Client: An arginine stands on a strand of this target, with hydrophobic side chains close by. The protein is glucose-1-phosphate adenylyltransferase from Pentapetalae, possibly a single domain, and the binder is a nanobody.

The target sequence is: MMPKYMQDTMMLGADYYETDAEVASLLAEGRVPIGIGENTKIKDCIIDKNARIGKNVVIANSAGIQEADRSLEGFYIRSGVTIILKNSVIQDGFVI

The starting nanobody is: EVQLVESGGGLVQPGGSLRLSCTASGMILRILPMGWYRQAPGNQRELAATIRLFGSLYYADSVKGRFTISRDKNTVYLQMNSLKPEDTAVYYCHLFGWNEGGDISDYWGQGTQVTVSS

Predicted structure:
Amino acid sequence: MMPKYMQDTMMLGADYYETDAEVASLLAEGRVPIGIGENTKIKDCIIDKNARIGKNVVIANSAGIQEADRSLEGFYIRSGVTIILKNSVIQDGFVI
Amino acid sequence: EVQLVESGGGLVQPGGSLRLSCTASGMILRILPMGWYRQAPGNQRELAATIRLFGSLYYADSVKGRFTISRDKNTVYLQMNSLKPEDTAVYYCHLFGWNEGGDISDYWGQGTQVTVSS
Repeated sequence: MMPKYMQDTMMLGADYYETDAEVASLLAEGRVPIGIGENTKIKDCIIDKNARIGKNVVIANSAGIQEADRSLEGFYIRSGVTIILKNSVIQDGFVI
Repeated sequence: EVQLVESGGGLVQPGGSLRLSCTASGMILRILPMGWYRQAPGNQRELAATIRLFGSLYYADSVKGRFTISRDKNTVYLQMNSLKPEDTAVYYCHLFGWNEGGDISDYWGQGTQVTVSS
């Protein structure tokens, strides 16, 4: 299991818990479980409740964007900080 | 409901100083980012300075070295030194807080005018 890396990031947690069986079922269907997938790297982020962040995701804002409304993709950027919306899904391999 | 009140703006000569303050009321987390945007006539609002998560500081290149952002409890300050006419703008305080639905949301002040003129 590859470790995930988070720097200067706040997680607000989850309203409910998925069992190991539920996680396995979600993964078998190609869906993203609640939490943060393997080998994902996150910097300068606020992760709202029940976010589903996939494997090999990079949330680094390498472009230095100070403001963006990407709420249809599950996030927005304000003051250079990435906000991952409540109940949103960030697919495997996505780069912010 | 989170509310922000800015103060400290005004008219000042080039080279002068002003200190802006923004006091937040309501449900906020002081470890979340707090900062200042500005908007000159005909321009888009731009980030001037912010205190990010866990206290890291950001300054726009146009103000670096002249502006200092700081925070004391629910109040964020912007010390503006060596002011130039180009700094003329409405300055808006920004922070994240909890809305009534329990979600993280943006909150903005009403704005305070800073005018730098000879």

How do they meet?

Consultant: The structures and binding effects are all computed predictions, so they may be mistaken. Numbering is sequential along each chain, with no antibody scheme. That arginine, target Arg78, meets binder His94, Phe96 and Asp106 in CDR3 and framework Trp108. CDR1 covers target Met10, while CDR2 reaches target Asp8, Ile46 and Gln66.

Client: The first trial is binder Phe96Gln. What happens?

Consultant: The modelled interface deteriorates sharply. Phe96 lies against target Ile46, Arg78 and Ile83, whereas with glutamine the nanobody cannot be placed reliably. A polar amide probably suits this largely hydrophobic patch poorly. The starting design stays.

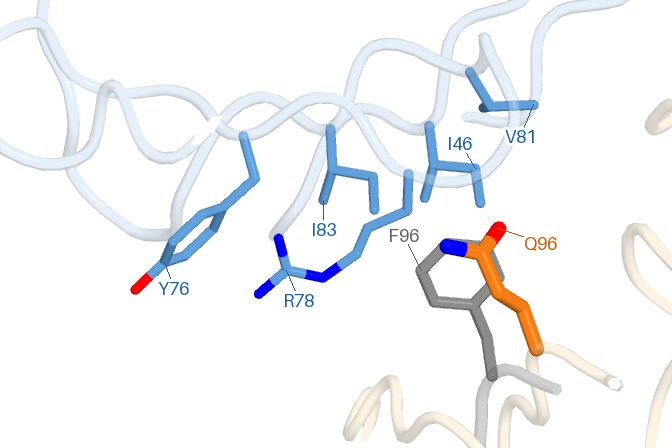
Binder Phe96Gln is shown by target Ile46, Arg78 and Ile83, with the old side chain gray, the new one orange and target residues blue. Throughout, dashed lines are the polar contacts of just the one model drawn; the text counts only contacts that most of the models share.

Client: What about Asp106Glu, in CDR3?

Consultant: It scores above the start and is carried forward. Both acids form a salt bridge with target Arg78, but glutamate also touches target Tyr76, perhaps through its longer reach. Elsewhere, binder Leu53 gains contacts, and binder Asp103 no longer sits close to the like charge of target Asp48, so the benefit may be spread out.

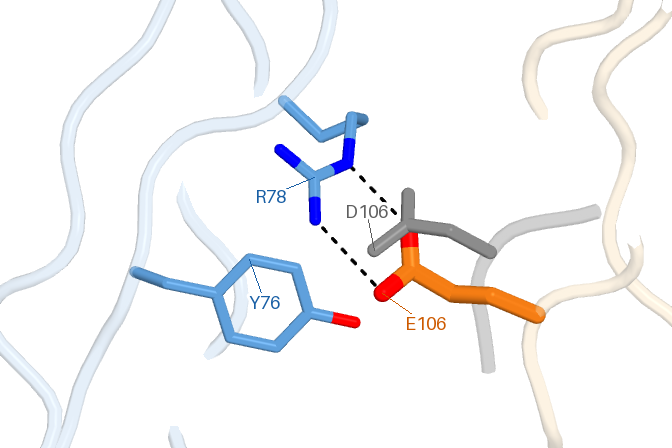
Binder Asp106Glu is shown with target Tyr76 and Arg78.

Client: And Trp98Leu, in the same loop?

Consultant: The modelled interface improves, and leucine is kept. Tryptophan only grazes target Leu12, while leucine settles against it. The smaller aliphatic side chain seems to fit this hydrophobic neighbour more easily. Binder Gly101 also gains a backbone hydrogen bond to target Lys49.

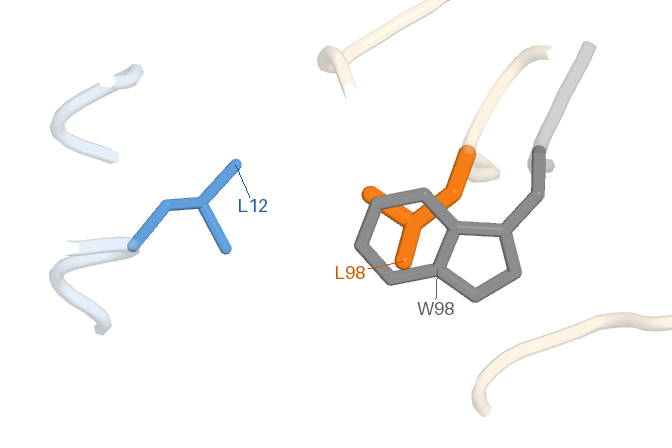
Binder Trp98Leu is shown with target Leu12.

Client: How does Ser56Lys, in CDR2, fare?

Consultant: It scores about level with the best design so far and is not adopted. Serine has no lasting contact, while lysine forms salt bridges with target Asp8 and Asp44. Exposed charges must shed water to pair, which may cancel the gain, and CDR3 also loses contacts with target Asp48 and Arg78.

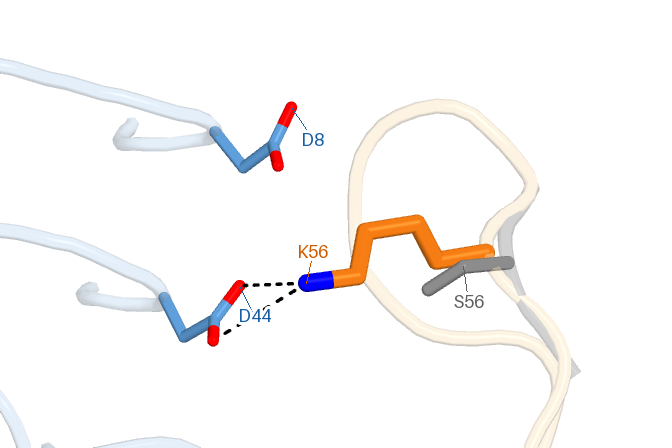
Binder Ser56Lys is shown with target Asp8 and Asp44.

Client: What if Ser56Lys comes with Pro33Ile, in CDR1?

Consultant: The pair outperforms the best design so far in silico, and both are kept. Binder position 33 trades contact with target Ile46 for Val81, Lys56 makes the same salt bridges, and framework Tyr37 gains a hydrogen bond to target Ser79. Since lysine alone changes little, the branched hydrophobic isoleucine seems to make the difference, by itself or in concert with it.

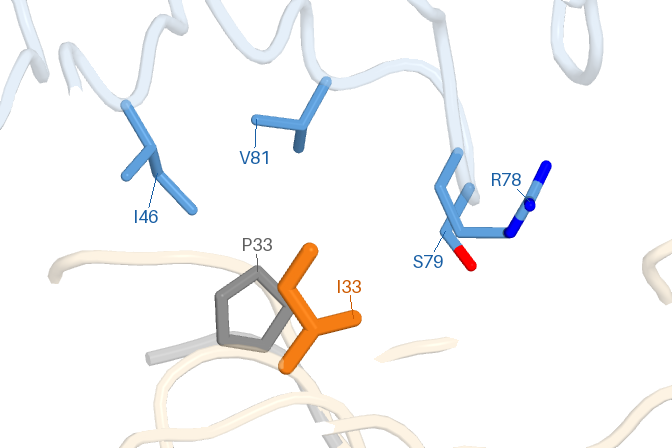
Binder Pro33Ile is shown with target Ile46, Arg78, Ser79 and Val81.

Client: What does Ser105Ala do in CDR3?

Consultant: The modelled interface is essentially unchanged, so serine stays. Neither side chain holds a contact with the target, which probably explains why removing the hydroxyl matters so little.

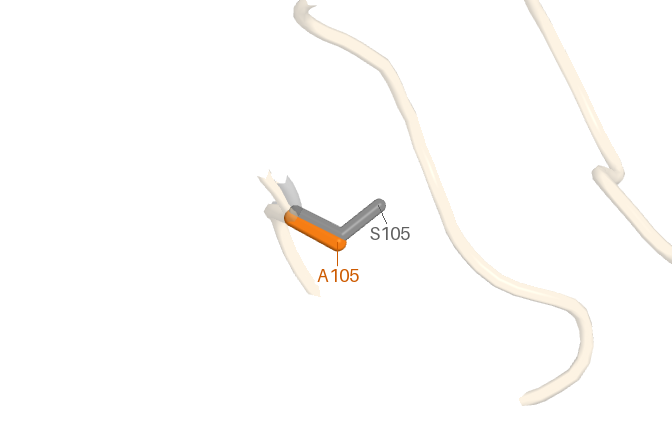
Binder Ser105Ala is shown with no target residue near enough to draw.

Client: How about Lys56Arg in CDR2 with Glu106Trp in CDR3?

Consultant: This trial scores below the best design so far and is dropped. Arginine keeps the salt bridge to target Asp8 but loses the one to Asp44. Tryptophan rests on target Arg78 without pairing with its charge, and binder His94 loses its contact there. The missing charge pairs may contribute, but the two substitutions cannot be judged separately.

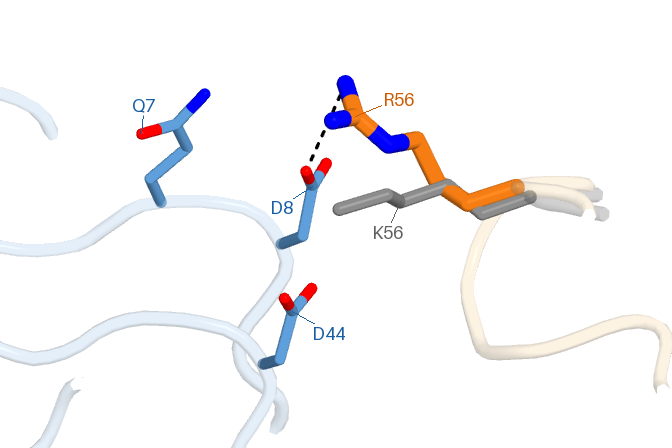
Binder Lys56Arg is shown with target Gln7, Asp8 and Asp44.

Client: And Glu106Gln alone?

Consultant: It roughly ties with the best design so far, and glutamate remains. The salt bridge to target Arg78 becomes a hydrogen bond. That suggests a neutral polar partner can serve this arginine about as well as an acid.

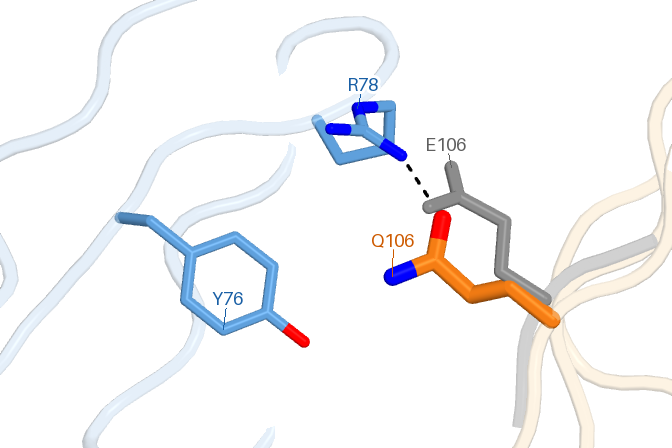
Binder Glu106Gln is shown with target Tyr76 and Arg78.

Client: What comes of Leu53Pro in CDR2 with Phe96Leu in CDR3?

Consultant: The modelled interface improves, and both are carried forward. Pro53 keeps target Ile46 but gives up Met10, and Leu96 keeps target Ile83 but gives up Ile46 and Tyr76. Meanwhile, binder Ile33 reaches target Ile46, and framework Arg45 forms a salt bridge with target Glu67. Smaller nonpolar side chains may let their neighbours settle better, though neither substitution can take the credit alone.

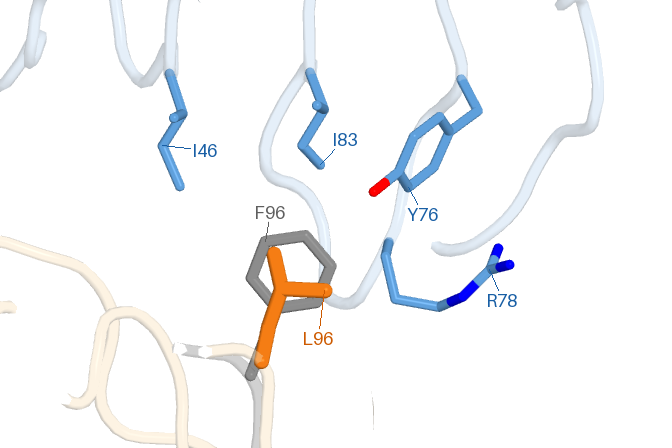
Binder Phe96Leu is shown with target Ile46, Tyr76, Arg78 and Ile83.

Client: Suppose Leu32Phe in CDR1 is combined with Leu96Phe.

Consultant: That underperforms the best design so far in silico, so both leucines stay. Binder Leu32 lies against target Met10 and Ile46, whereas phenylalanine there finds no stable contact. Phe96 keeps target Ile83 and adds Arg78. Lost packing at position 32 is a plausible cause, but the restored ring at 96 could also cost something.

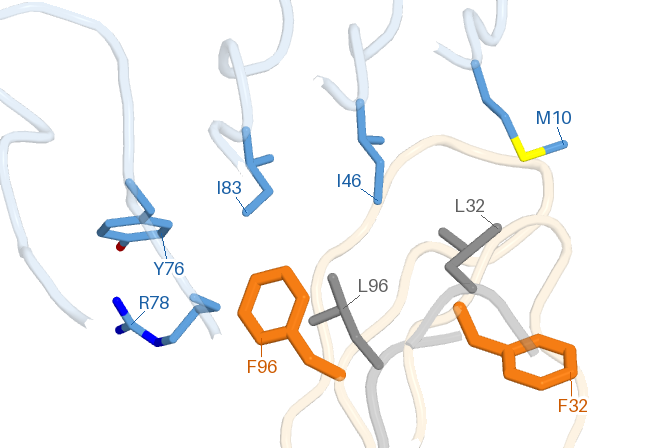
Binder Leu96Phe and Leu32Phe are shown with target Met10, Ile46, Arg78 and Ile83.

Client: What about Phe54Asn in CDR2 with His94Thr in CDR3?

Consultant: The modelled interface deteriorates, and neither is kept. Phe54 spreads over target Asp8, Thr9 and Met10, while asparagine just brushes Thr9. His94 leans on target Arg78 and hydrogen bonds to Ser79, while threonine scarcely reaches Ser79. Both replacements appear too small to cover the same surface, although their shares of the loss are unknown.

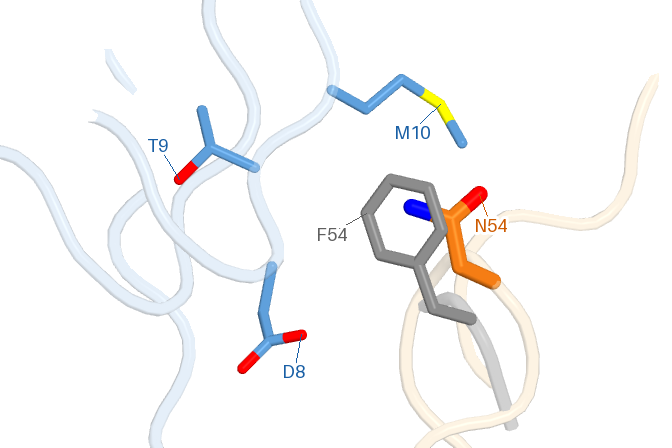
Binder Phe54Asn is shown with target Asp8, Thr9 and Met10.

Client: And Leu32Gly together with Glu106Lys?

Consultant: They score below the best design so far and are discarded. Glycine leaves target Met10 and Ile46 almost untouched by position 32. Lysine reaches target Tyr76 but puts a positive charge beside Arg78, where glutamate makes a salt bridge. Lost hydrophobic contact, repulsion or both could be responsible.

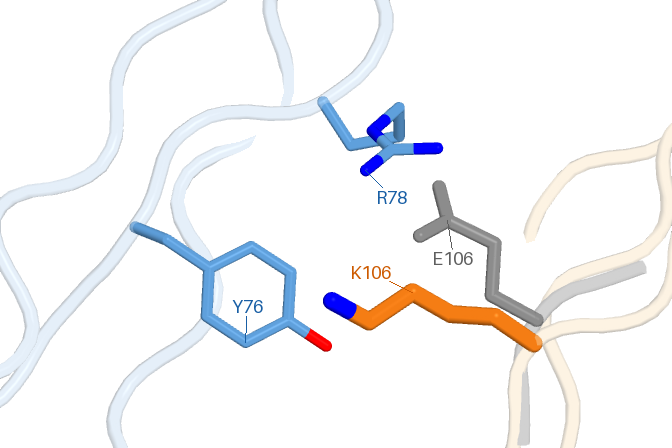
Binder Glu106Lys is shown with target Tyr76 and Arg78.

Client: How does Tyr58His, in CDR2, compare?

Consultant: It performs about the same in silico, and tyrosine stays. Tyr58 lies against target Gln66 and hydrogen bonds to it, while histidine makes only glancing contact. The contacts do not explain why that loss is tolerated.

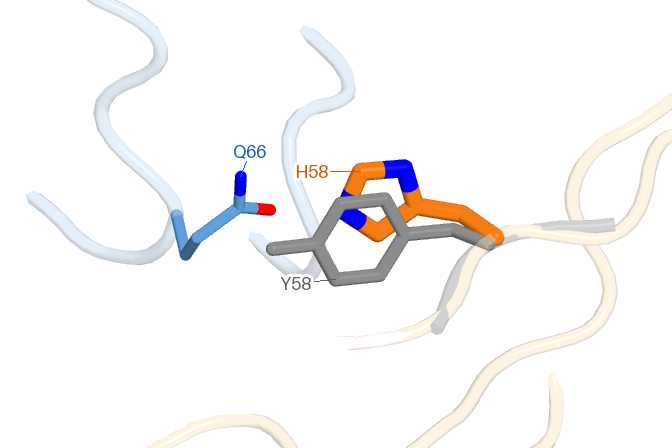
Binder Tyr58His is shown with target Gln66.

Client: What does Ile33Trp do in CDR1?

Consultant: It scores far below the best design so far, so isoleucine stays. Tryptophan retains target Ile46 and Val81 and adds Arg78, Ser79 and Ile83. However, binder Arg45 loses its salt bridge to target Glu67, and binder Phe54 loses target Met10. The bulky ring may wedge into the centre and disturb the surrounding fit, so touching more residues need not help.

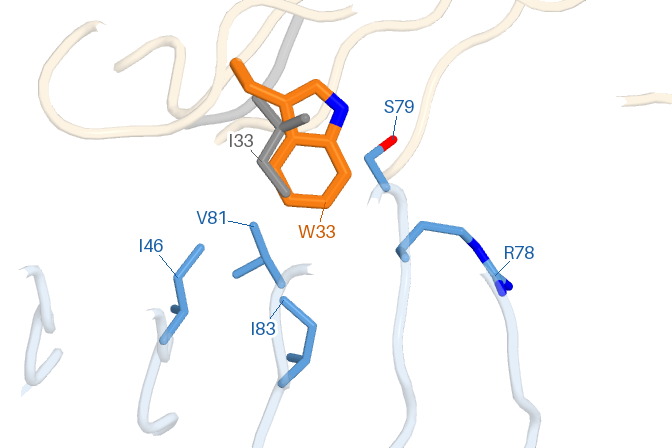
Binder Ile33Trp is shown with target Ile46, Arg78, Ser79, Val81 and Ile83.

Client: What about Ser105Asn with Glu106Asp, both in CDR3?

Consultant: The modelled interface holds about steady, and the pair is not adopted. Binder position 105 still has no regular partner, and aspartate preserves the salt bridge to target Arg78. Glutamate's earlier advantage may therefore depend on the surrounding residues.

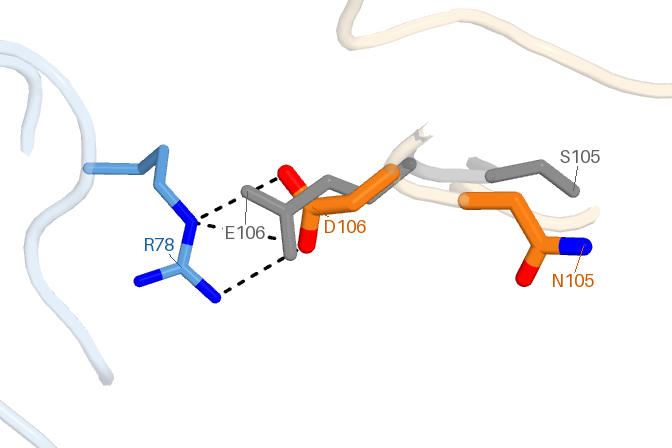
Binder Glu106Asp and Ser105Asn are shown with target Arg78.

Client: And Glu106Asp with Gly101Asp, in the same loop?

Consultant: This trial scores on a par with the best design so far, which stays. Neither residue at binder position 101 engages the target consistently, and Asp106 again pairs with target Arg78. Binder Arg45 loses its salt bridge to target Glu67 as binder Tyr37 gains a hydrogen bond there, so that bridge does not seem essential.

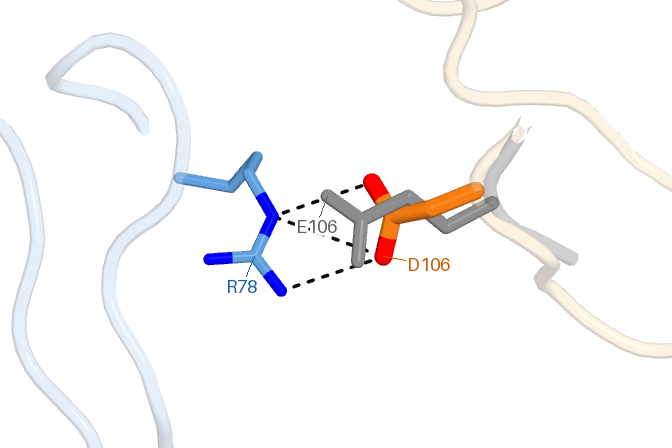
Binder Glu106Asp is shown with target Arg78.

Client: Which design is best overall?

Consultant: The one carrying Pro33Ile, Leu53Pro, Ser56Lys, Phe96Leu, Trp98Leu and Asp106Glu. It scores far above the start, and its interface is predicted with confidence.

Its sequence is: EVQLVESGGGLVQPGGSLRLSCTASGMILRILIMGWYRQAPGNQRELAATIRPFGKLYYADSVKGRFTISRDKNTVYLQMNSLKPEDTAVYYCHLLGLNEGGDISEYWGQGTQVTVSS

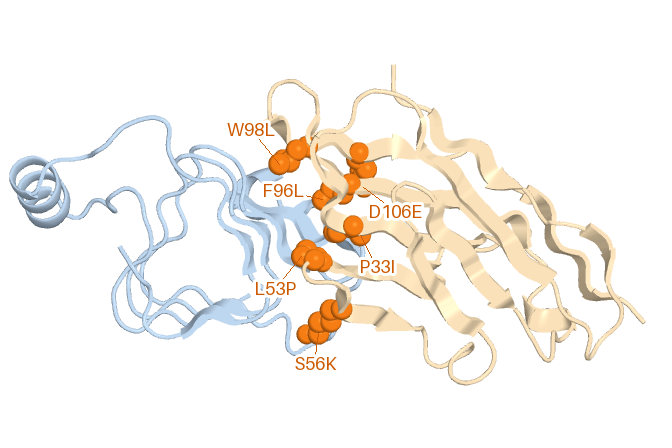
The whole final complex is shown with the target pale blue, the binder pale orange and the side chains that differ from the start as orange spheres.

Client: So what does this target want from a binder?

Consultant: The predictions favor moderately sized nonpolar side chains over target Met10, Leu12, Ile46, Val81 and Ile83, supplied here by binder Leu32, Ile33, Pro53, Leu96 and Leu98. Around them, they favor keeping binder Phe54 across target Asp8 to Met10, and binder His94 beside target Arg78 and Ser79, though those two are only changed together. Binder position 106 suits an acid or glutamine facing target Arg78. Binder Lys56 complements target Asp8 and Asp44 but brings no clear gain alone, and binder positions 58, 101 and 105 tolerate the substitutions tried.

The clearest things to avoid in the binder are polar glutamine at 96 and bulky tryptophan at 33. Paired trials also caution against glycine or phenylalanine at 32, and lysine or tryptophan at 106. Overall, the predictions favor hydrophobic side chains that fit the available space over those that simply touch the most.